Researcher: The target is a YopX protein domain-containing protein: MKKIYTLEFLDGSKIDIYDNTVIAGIVNHDDDETFYSKVVYEDNWNGDYKSPKSLNTYDVHIGVMGFYSSVDMFFIHNDEYNHKAFKTSSIKAIQF

The starting antibody Fv, with each chain numbered sequentially, is: VH: QVQLVQSGAEVKKPGASVKVSCKASGYSFLTSYAHWVRQAPGQGLEWMGRILPALGDTKYAPRLQDRVTMTRDTSTSTVYMELSSLRSEDTAVYYCARRPLAKPIDYWGQGTTVTVSS VL: DVVMTQSPLSLPVTLGQPASISCKSSQSLVNGKGKTFLHWFQQRPGQSPRRLIYKGSNRDSGVPDRFSGSGSGTDFTLKISRVEAEDVGVYYCMQDFHDPDTFGQGTRLEIK

A model of the two together, with the target as the first chain:
Amino acid sequence: MKKIYTLEFLDGSKIDIYDNTVIAGIVNHDDDETFYSKVVYEDNWNGDYKSPKSLNTYDVHIGVMGFYSSVDMFFIHNDEYNHKAFKTSSIKAIQF
Amino acid sequence: QVQLVQSGAEVKKPGASVKVSCKASGYSFLTSYAHWVRQAPGQGLEWMGRILPALGDTKYAPRLQDRVTMTRDTSTSTVYMELSSLRSEDTAVYYCARRPLAKPIDYWGQGTTVTVSS
Amino acid sequence: DVVMTQSPLSLPVTLGQPASISCKSSQSLVNGKGKTFLHWFQQRPGQSPRRLIYKGSNRDSGVPDRFSGSGSGTDFTLKISRVEAEDVGVYYCMQDFHDPDTFGQGTRLEIK
């Protein structure tokens, strides 16, 4: 298990993201009839399981930063955080 | 231990609706998809749709999308599948199944027999 | 929808002999990273399906090593090296790369 980056949140807490950590990216929508949310990415950073895209771009900083700038919320799928949805706006820094 | 426990068998008349429940335990309910798959007598498996409980995000098989609704109750860790305007060809065993994020379906419920007859 | 075609649909086998089940998809099940999204399930008589093989060739925990999966692209095979009495049931391939998820028709394995 290899650490890829660390999320530092506005409250000072940190979460390490590893090569096998599954992240789900969520985009929120408001249309004429309802509010809804859609999962737009669900994979590890390398796109090993299901995604047609990978965060492991030529420059890993750009891939990871691009992901977090393009989603409203995210899940981290592990035993510790598997019941939380995180707001992307709560990220202070991404440490590589 | 992962468990998916489904509601009991149902007998329905054509034109009615049925709502099958699937209670989950032993895993992250909110962040794992619940899938529904049915199997008519002597036939193969047919994927019906899935829901992500945390968001209520659903996707349905195109052939069923006008008749199927999937919901959940987060307080009881239970997902539901409702099929309306029942026909005799809807007679089947209905399974719920877990799919963790970014992984294939792994665990299945015991199945719920729905019989549609006049 | 991606059509998953299994052959044979009925497979009588003598105990201790090998068995081979083919699954062909109407579209590629391999992503741009070379990962395969084809899975195999076993349904014993009167039971729910059980996953045997995931992502083409990975055996699930508790699945005997006489089961193996192979193939790529659109052509996949499940093999049982020596059939045992407990292997009686129906075997399904399933894809989850293209929407919607689809299953093969099933292959019924029976002991002669």

Modeller: All structures and outcomes here are predicted rather than measured, and real binding may differ.

Researcher: How does affinity compare with the start after heavy A102->V, light F37->H and light D96->E?

Modeller: It is predicted to be far lower. Heavy A102 lies against target V22 and Y49, light F37 against target Y49 and K50, and light D96 forms a salt bridge with that lysine. The variant has no reliable placement, and no single swap can be blamed.

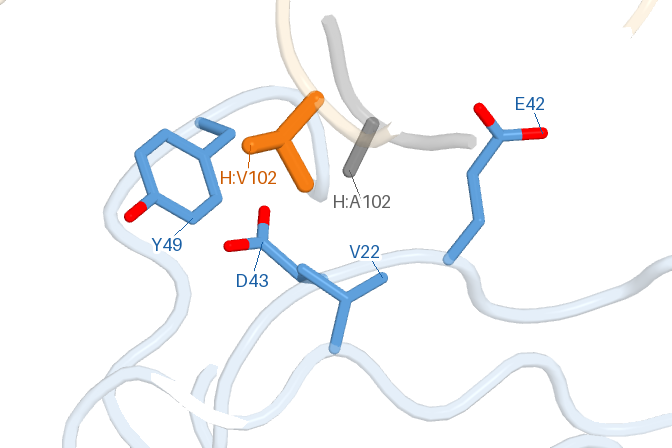
Heavy A102->V is overlaid on the earlier pose, with the old side chain gray, the new orange, and target V22, E42 and Y49 blue. These views use one predicted model apiece and draw its polar contacts as dashes; the description keeps to bonds found in a majority of the models.

Researcher: Does binding go down with light K33->R?

Modeller: No, predicted binding goes up, making this the running best. Lysine rests against target N46, whereas arginine hydrogen-bonds to that residue's backbone and touches target G47. Its broad guanidinium group probably suits the loop's carbonyls. Light N31 gains a hydrogen bond to target Y49, and light K35 a salt bridge to target D48, although light D96 loses its own salt bridge.

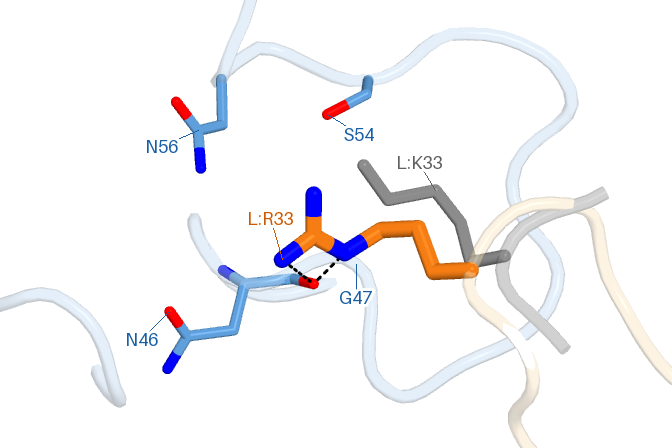
Light K33->R is shown with target N46 and G47.

Researcher: What would you expect from heavy A102->I, light F37->M and light K55->H?

Modeller: Expect much weaker binding. The swaps alter two residues touching target Y49, plus a lysine that hydrogen-bonds to the backbone of target D48. Isoleucine may crowd the alanine's site, but the complex is too uncertain to tell.

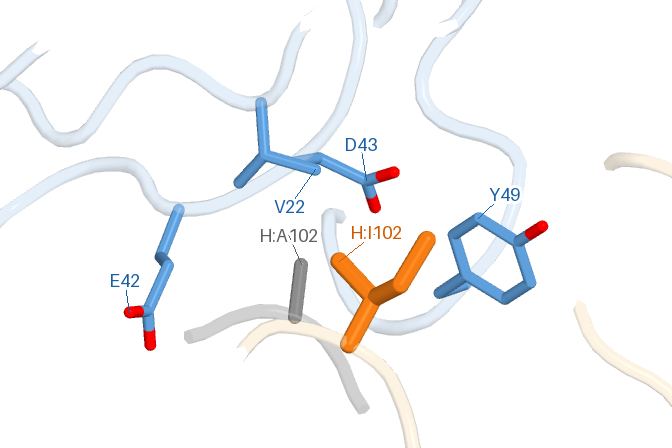
Heavy A102->I is shown with target V22, E42 and Y49.

Researcher: Does heavy R99->M keep, gain or lose binding?

Modeller: It is predicted to lose a great deal. Arginine makes a salt bridge with target E42 and a hydrogen bond to target Y49. Methionine offers neither the charge nor the donors, which probably explains why no convincing complex emerges.

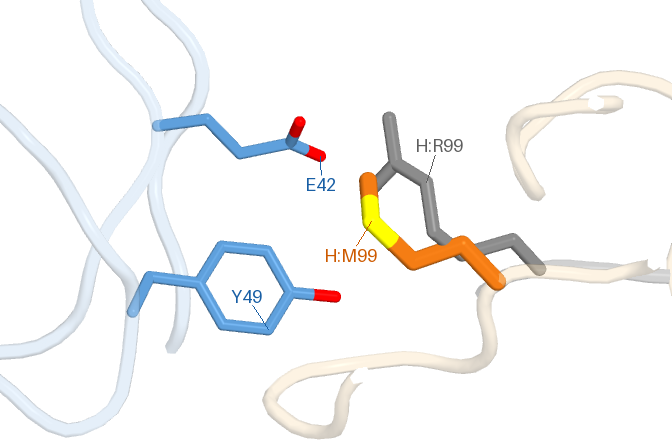
Heavy R99->M is shown with target E42 and Y49.

Researcher: Do heavy T31->S, heavy K103->A and light K55->N make a better or worse binder?

Modeller: Neither; predicted binding is comparable, so the running best stays. Heavy S31 keeps threonine's contact with target F75 and its hydrogen bond to the backbone of target N82. Heavy 103 only grazes target Y49 either way. Light 55 and K35 both let go of target D48, suggesting that those contacts are dispensable or their loss is offset.

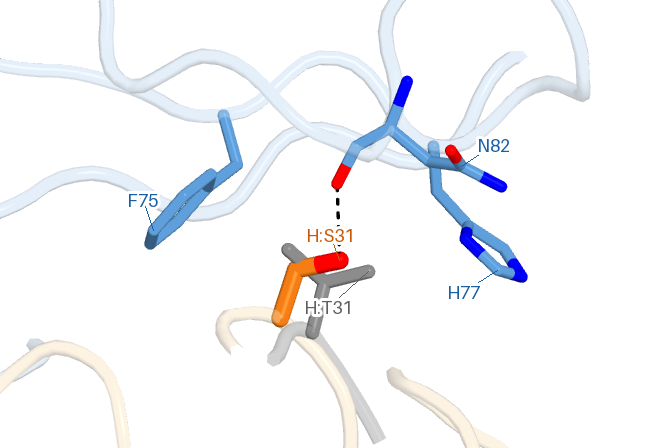
Heavy T31->S is shown with target F75, H77 and N82.

Researcher: Imagine the running best with heavy Y33->K, light R33->N and light K55->Y. How does affinity compare?

Modeller: Modelled affinity is far lower. Heavy Y33 lies against target E42 and hydrogen-bonds to it, while the two light residues hold the backbone of target N46 and D48. No dependable arrangement remains, perhaps because both patches are disturbed together.

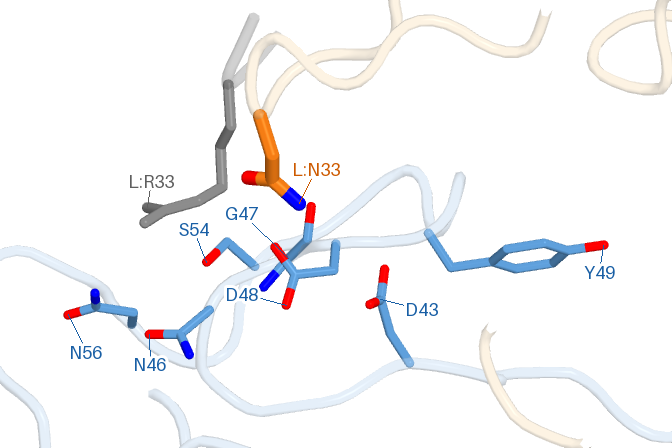
Light R33->N is overlaid on the earlier pose near target N46, G47 and D48.

Researcher: Does binding fall after heavy L101->S, heavy A102->W and light K35->H?

Modeller: Yes, it is predicted to fall sharply. Heavy L101 touches target A24, E42, F75 and H77, and light K35 pairs with target D48. Serine offers less nonpolar surface and tryptophan may not fit, though without a trustworthy structure these are inferences.

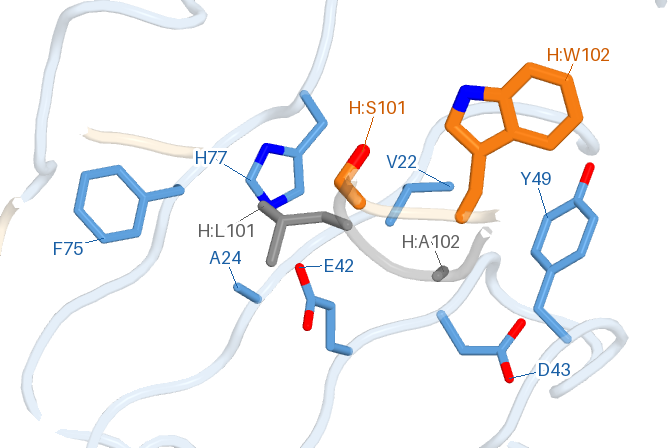
Heavy L101->S and A102->W are shown with target V22, A24, E42 and Y49.

Researcher: What should I expect from heavy S32->Q, R99->Y and A102->N?

Modeller: Expect far weaker binding. Heavy S32 has no lasting target contact, but the heavy R99 side chain and A102 backbone both bond to target E42. The variant cannot be placed confidently. Losing arginine may be enough, given the methionine result.

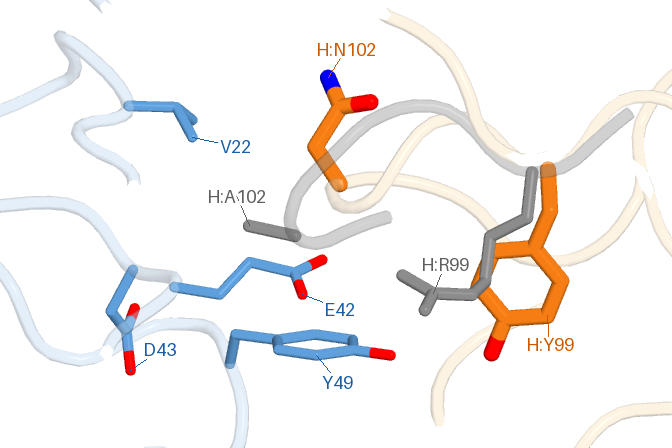
Heavy A102->N and R99->Y are overlaid on the earlier pose near target E42 and Y49.

Researcher: Is binding kept, gained or lost with heavy L101->N, heavy K103->V and light K35->H?

Modeller: A large loss is predicted. Heavy K103 hardly reaches the target, so likelier causes are a polar residue replacing leucine beside target A24 and F75, or histidine replacing the lysine at target D48. The new contacts are too uncertain to decide.

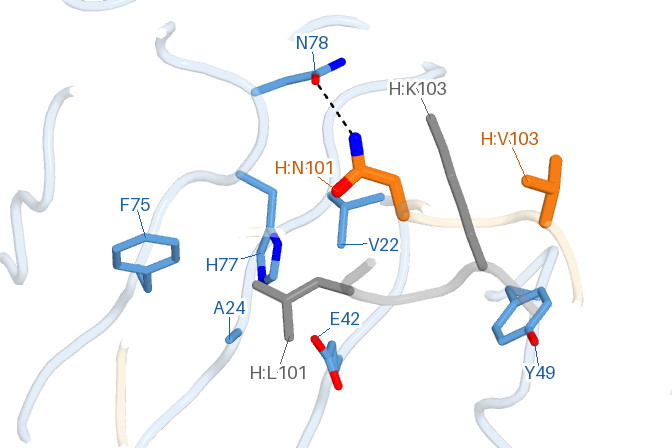
Heavy L101->N and K103->V are shown with target A24, Y49, F75 and H77.

Researcher: Is the binder better or worse with heavy L55->Y?

Modeller: Much worse, as modelled. Leucine nestles against target I26 and S37, both on strands. The tyrosine design finds no clear seat, plausibly because the ring is too large there.

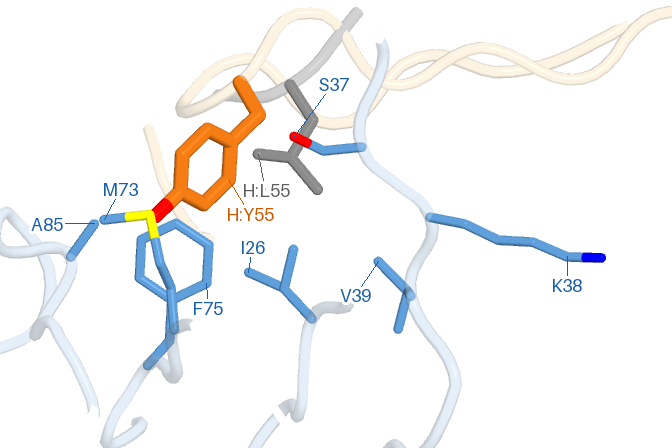
Heavy L55->Y is shown with target I26, S37 and F75.

Researcher: Suppose only light N31->I changes. What happens to affinity?

Modeller: Computed affinity is much lower. Asparagine hydrogen-bonds to the backbone of target Y49, which isoleucine's side chain cannot do. The binding mode becomes uncertain, suggesting that this spot needs a polar partner.

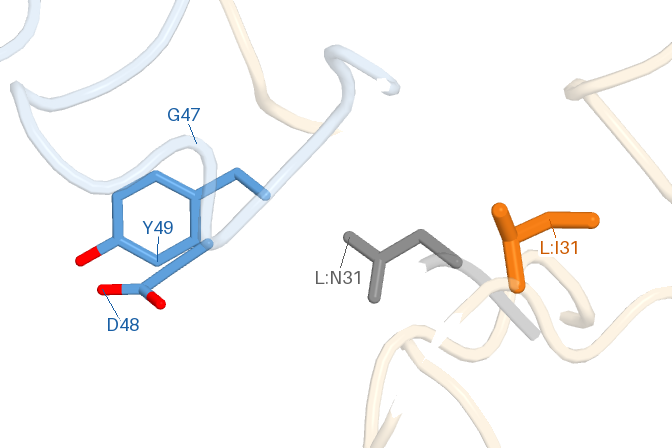
Light N31->I is shown with target G47, D48 and Y49.

Researcher: Does binding drop with heavy S28->D, heavy L55->V and light K35->N?

Modeller: No, it is predicted to rise, and all three join the running best. Heavy D28 still touches target N82, but its hydrogen bond moves to the backbone of target H83. Heavy V55 keeps target I26 and S37 and adds F75. Light N35 trades the salt bridge with target D48 for hydrogen bonds to its side chain and backbone, while light R33 takes over the charge pairing. The credit cannot be divided among them.

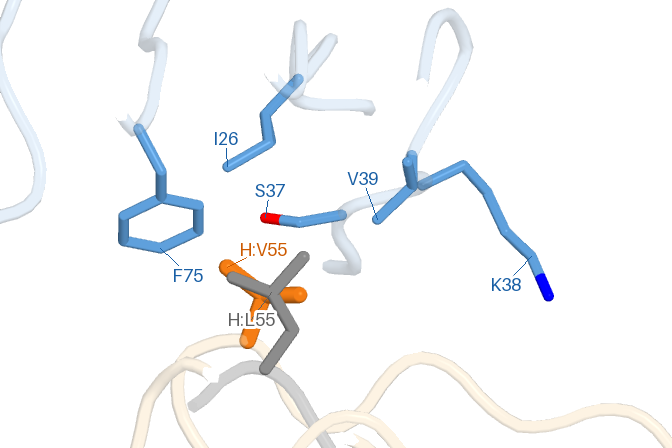
Heavy L55->V is shown with target I26, S37 and F75.

Researcher: What do you expect from light N35->S?

Modeller: Expect weaker binding. Serine keeps the hydrogen bond to the backbone of target D48 but loses the one to its side chain, perhaps for lack of reach. Heavy D28 also shifts its hydrogen bond from target H83 to N82. Asparagine stays.

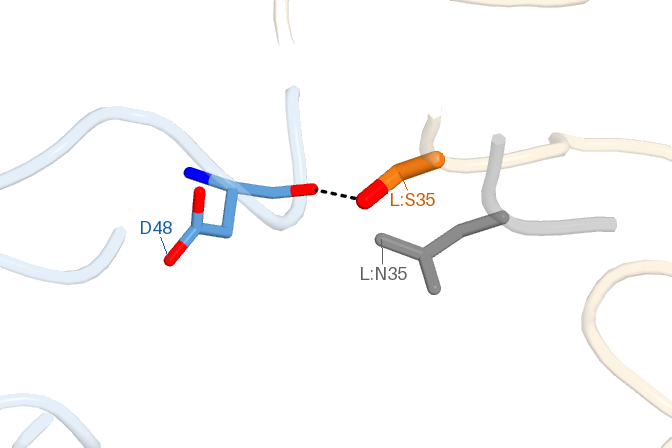
Light N35->S is shown with target D48.

Researcher: Would heavy T31->L, L52->F and P53->I keep, gain or lose binding?

Modeller: A gain is predicted, and this becomes the running best. Heavy L31 gives up the hydrogen bond to target N82 but adds target H77 to its contacts with F75 and N82. Heavy F52 settles against target V39, which leucine only brushes. Heavy 53 has no consistent target contact before or after. Fuller nonpolar packing may explain the gain, though no swap is isolated.

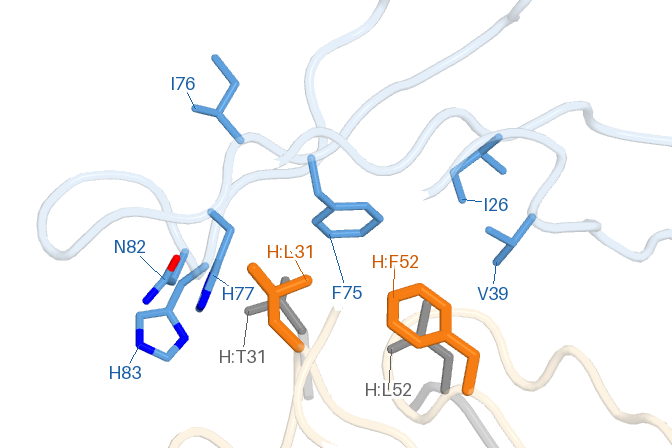
Heavy T31->L and L52->F are shown with target V39, F75, H77 and N82.

Researcher: Does heavy L101->F give a better or worse binder?

Modeller: A worse one, by prediction, so leucine stays. Phenylalanine keeps target V22, A24 and E42 and reaches I23, but loses H77. Light N31 also loses its hydrogen bond to target D48. The flat ring probably fits less well than branched leucine.

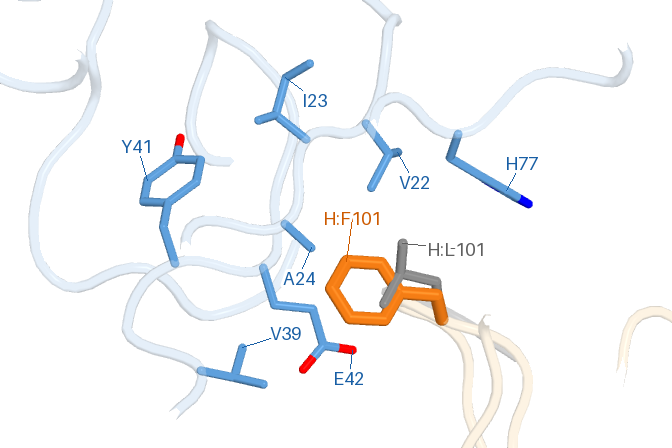
Heavy L101->F is shown with target V22, I23, A24, E42 and H77.

Researcher: Which design is best overall?

Modeller: The one combining heavy S28->D, T31->L, L52->F, P53->I and L55->V with light K33->R and K35->N. It is predicted to bind far better than the start, with moderate confidence in its interface: VH: QVQLVQSGAEVKKPGASVKVSCKASGYDFLLSYAHWVRQAPGQGLEWMGRIFIAVGDTKYAPRLQDRVTMTRDTSTSTVYMELSSLRSEDTAVYYCARRPLAKPIDYWGQGTTVTVSS VL: DVVMTQSPLSLPVTLGQPASISCKSSQSLVNGRGNTFLHWFQQRPGQSPRRLIYKGSNRDSGVPDRFSGSGSGTDFTLKISRVEAEDVGVYYCMQDFHDPDTFGQGTRLEIK

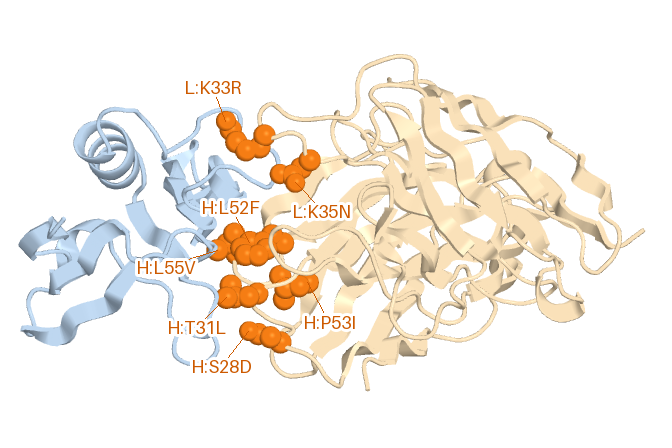
The whole final complex shows the target pale blue, the binder pale orange and the changed side chains as orange spheres.

Researcher: What does this target want from a binder?

Modeller: The predictions favor arginine at heavy 99 to pair with target E42, supported by heavy Y33 and the backbone of heavy A102. Across target A24, I26, V39 and F75, they favor well-fitted nonpolar side chains: heavy L31, F52, V55 and L101. Heavy D57 pairs with target K38, and heavy D28 hydrogen-bonds to target N82.

Along the target's N46 to K50 loop, they favor hydrogen-bonding side chains at light N31, R33 and N35, with the light F37 ring against target Y49 and K50.

They disfavor removing the charge at heavy 99, aromatic rings at heavy 55 or 101, a nonpolar light 31, and shortening light N35 to serine. Enlarging heavy A102 or making heavy 101 polar also looks risky, although those swaps appear only alongside others.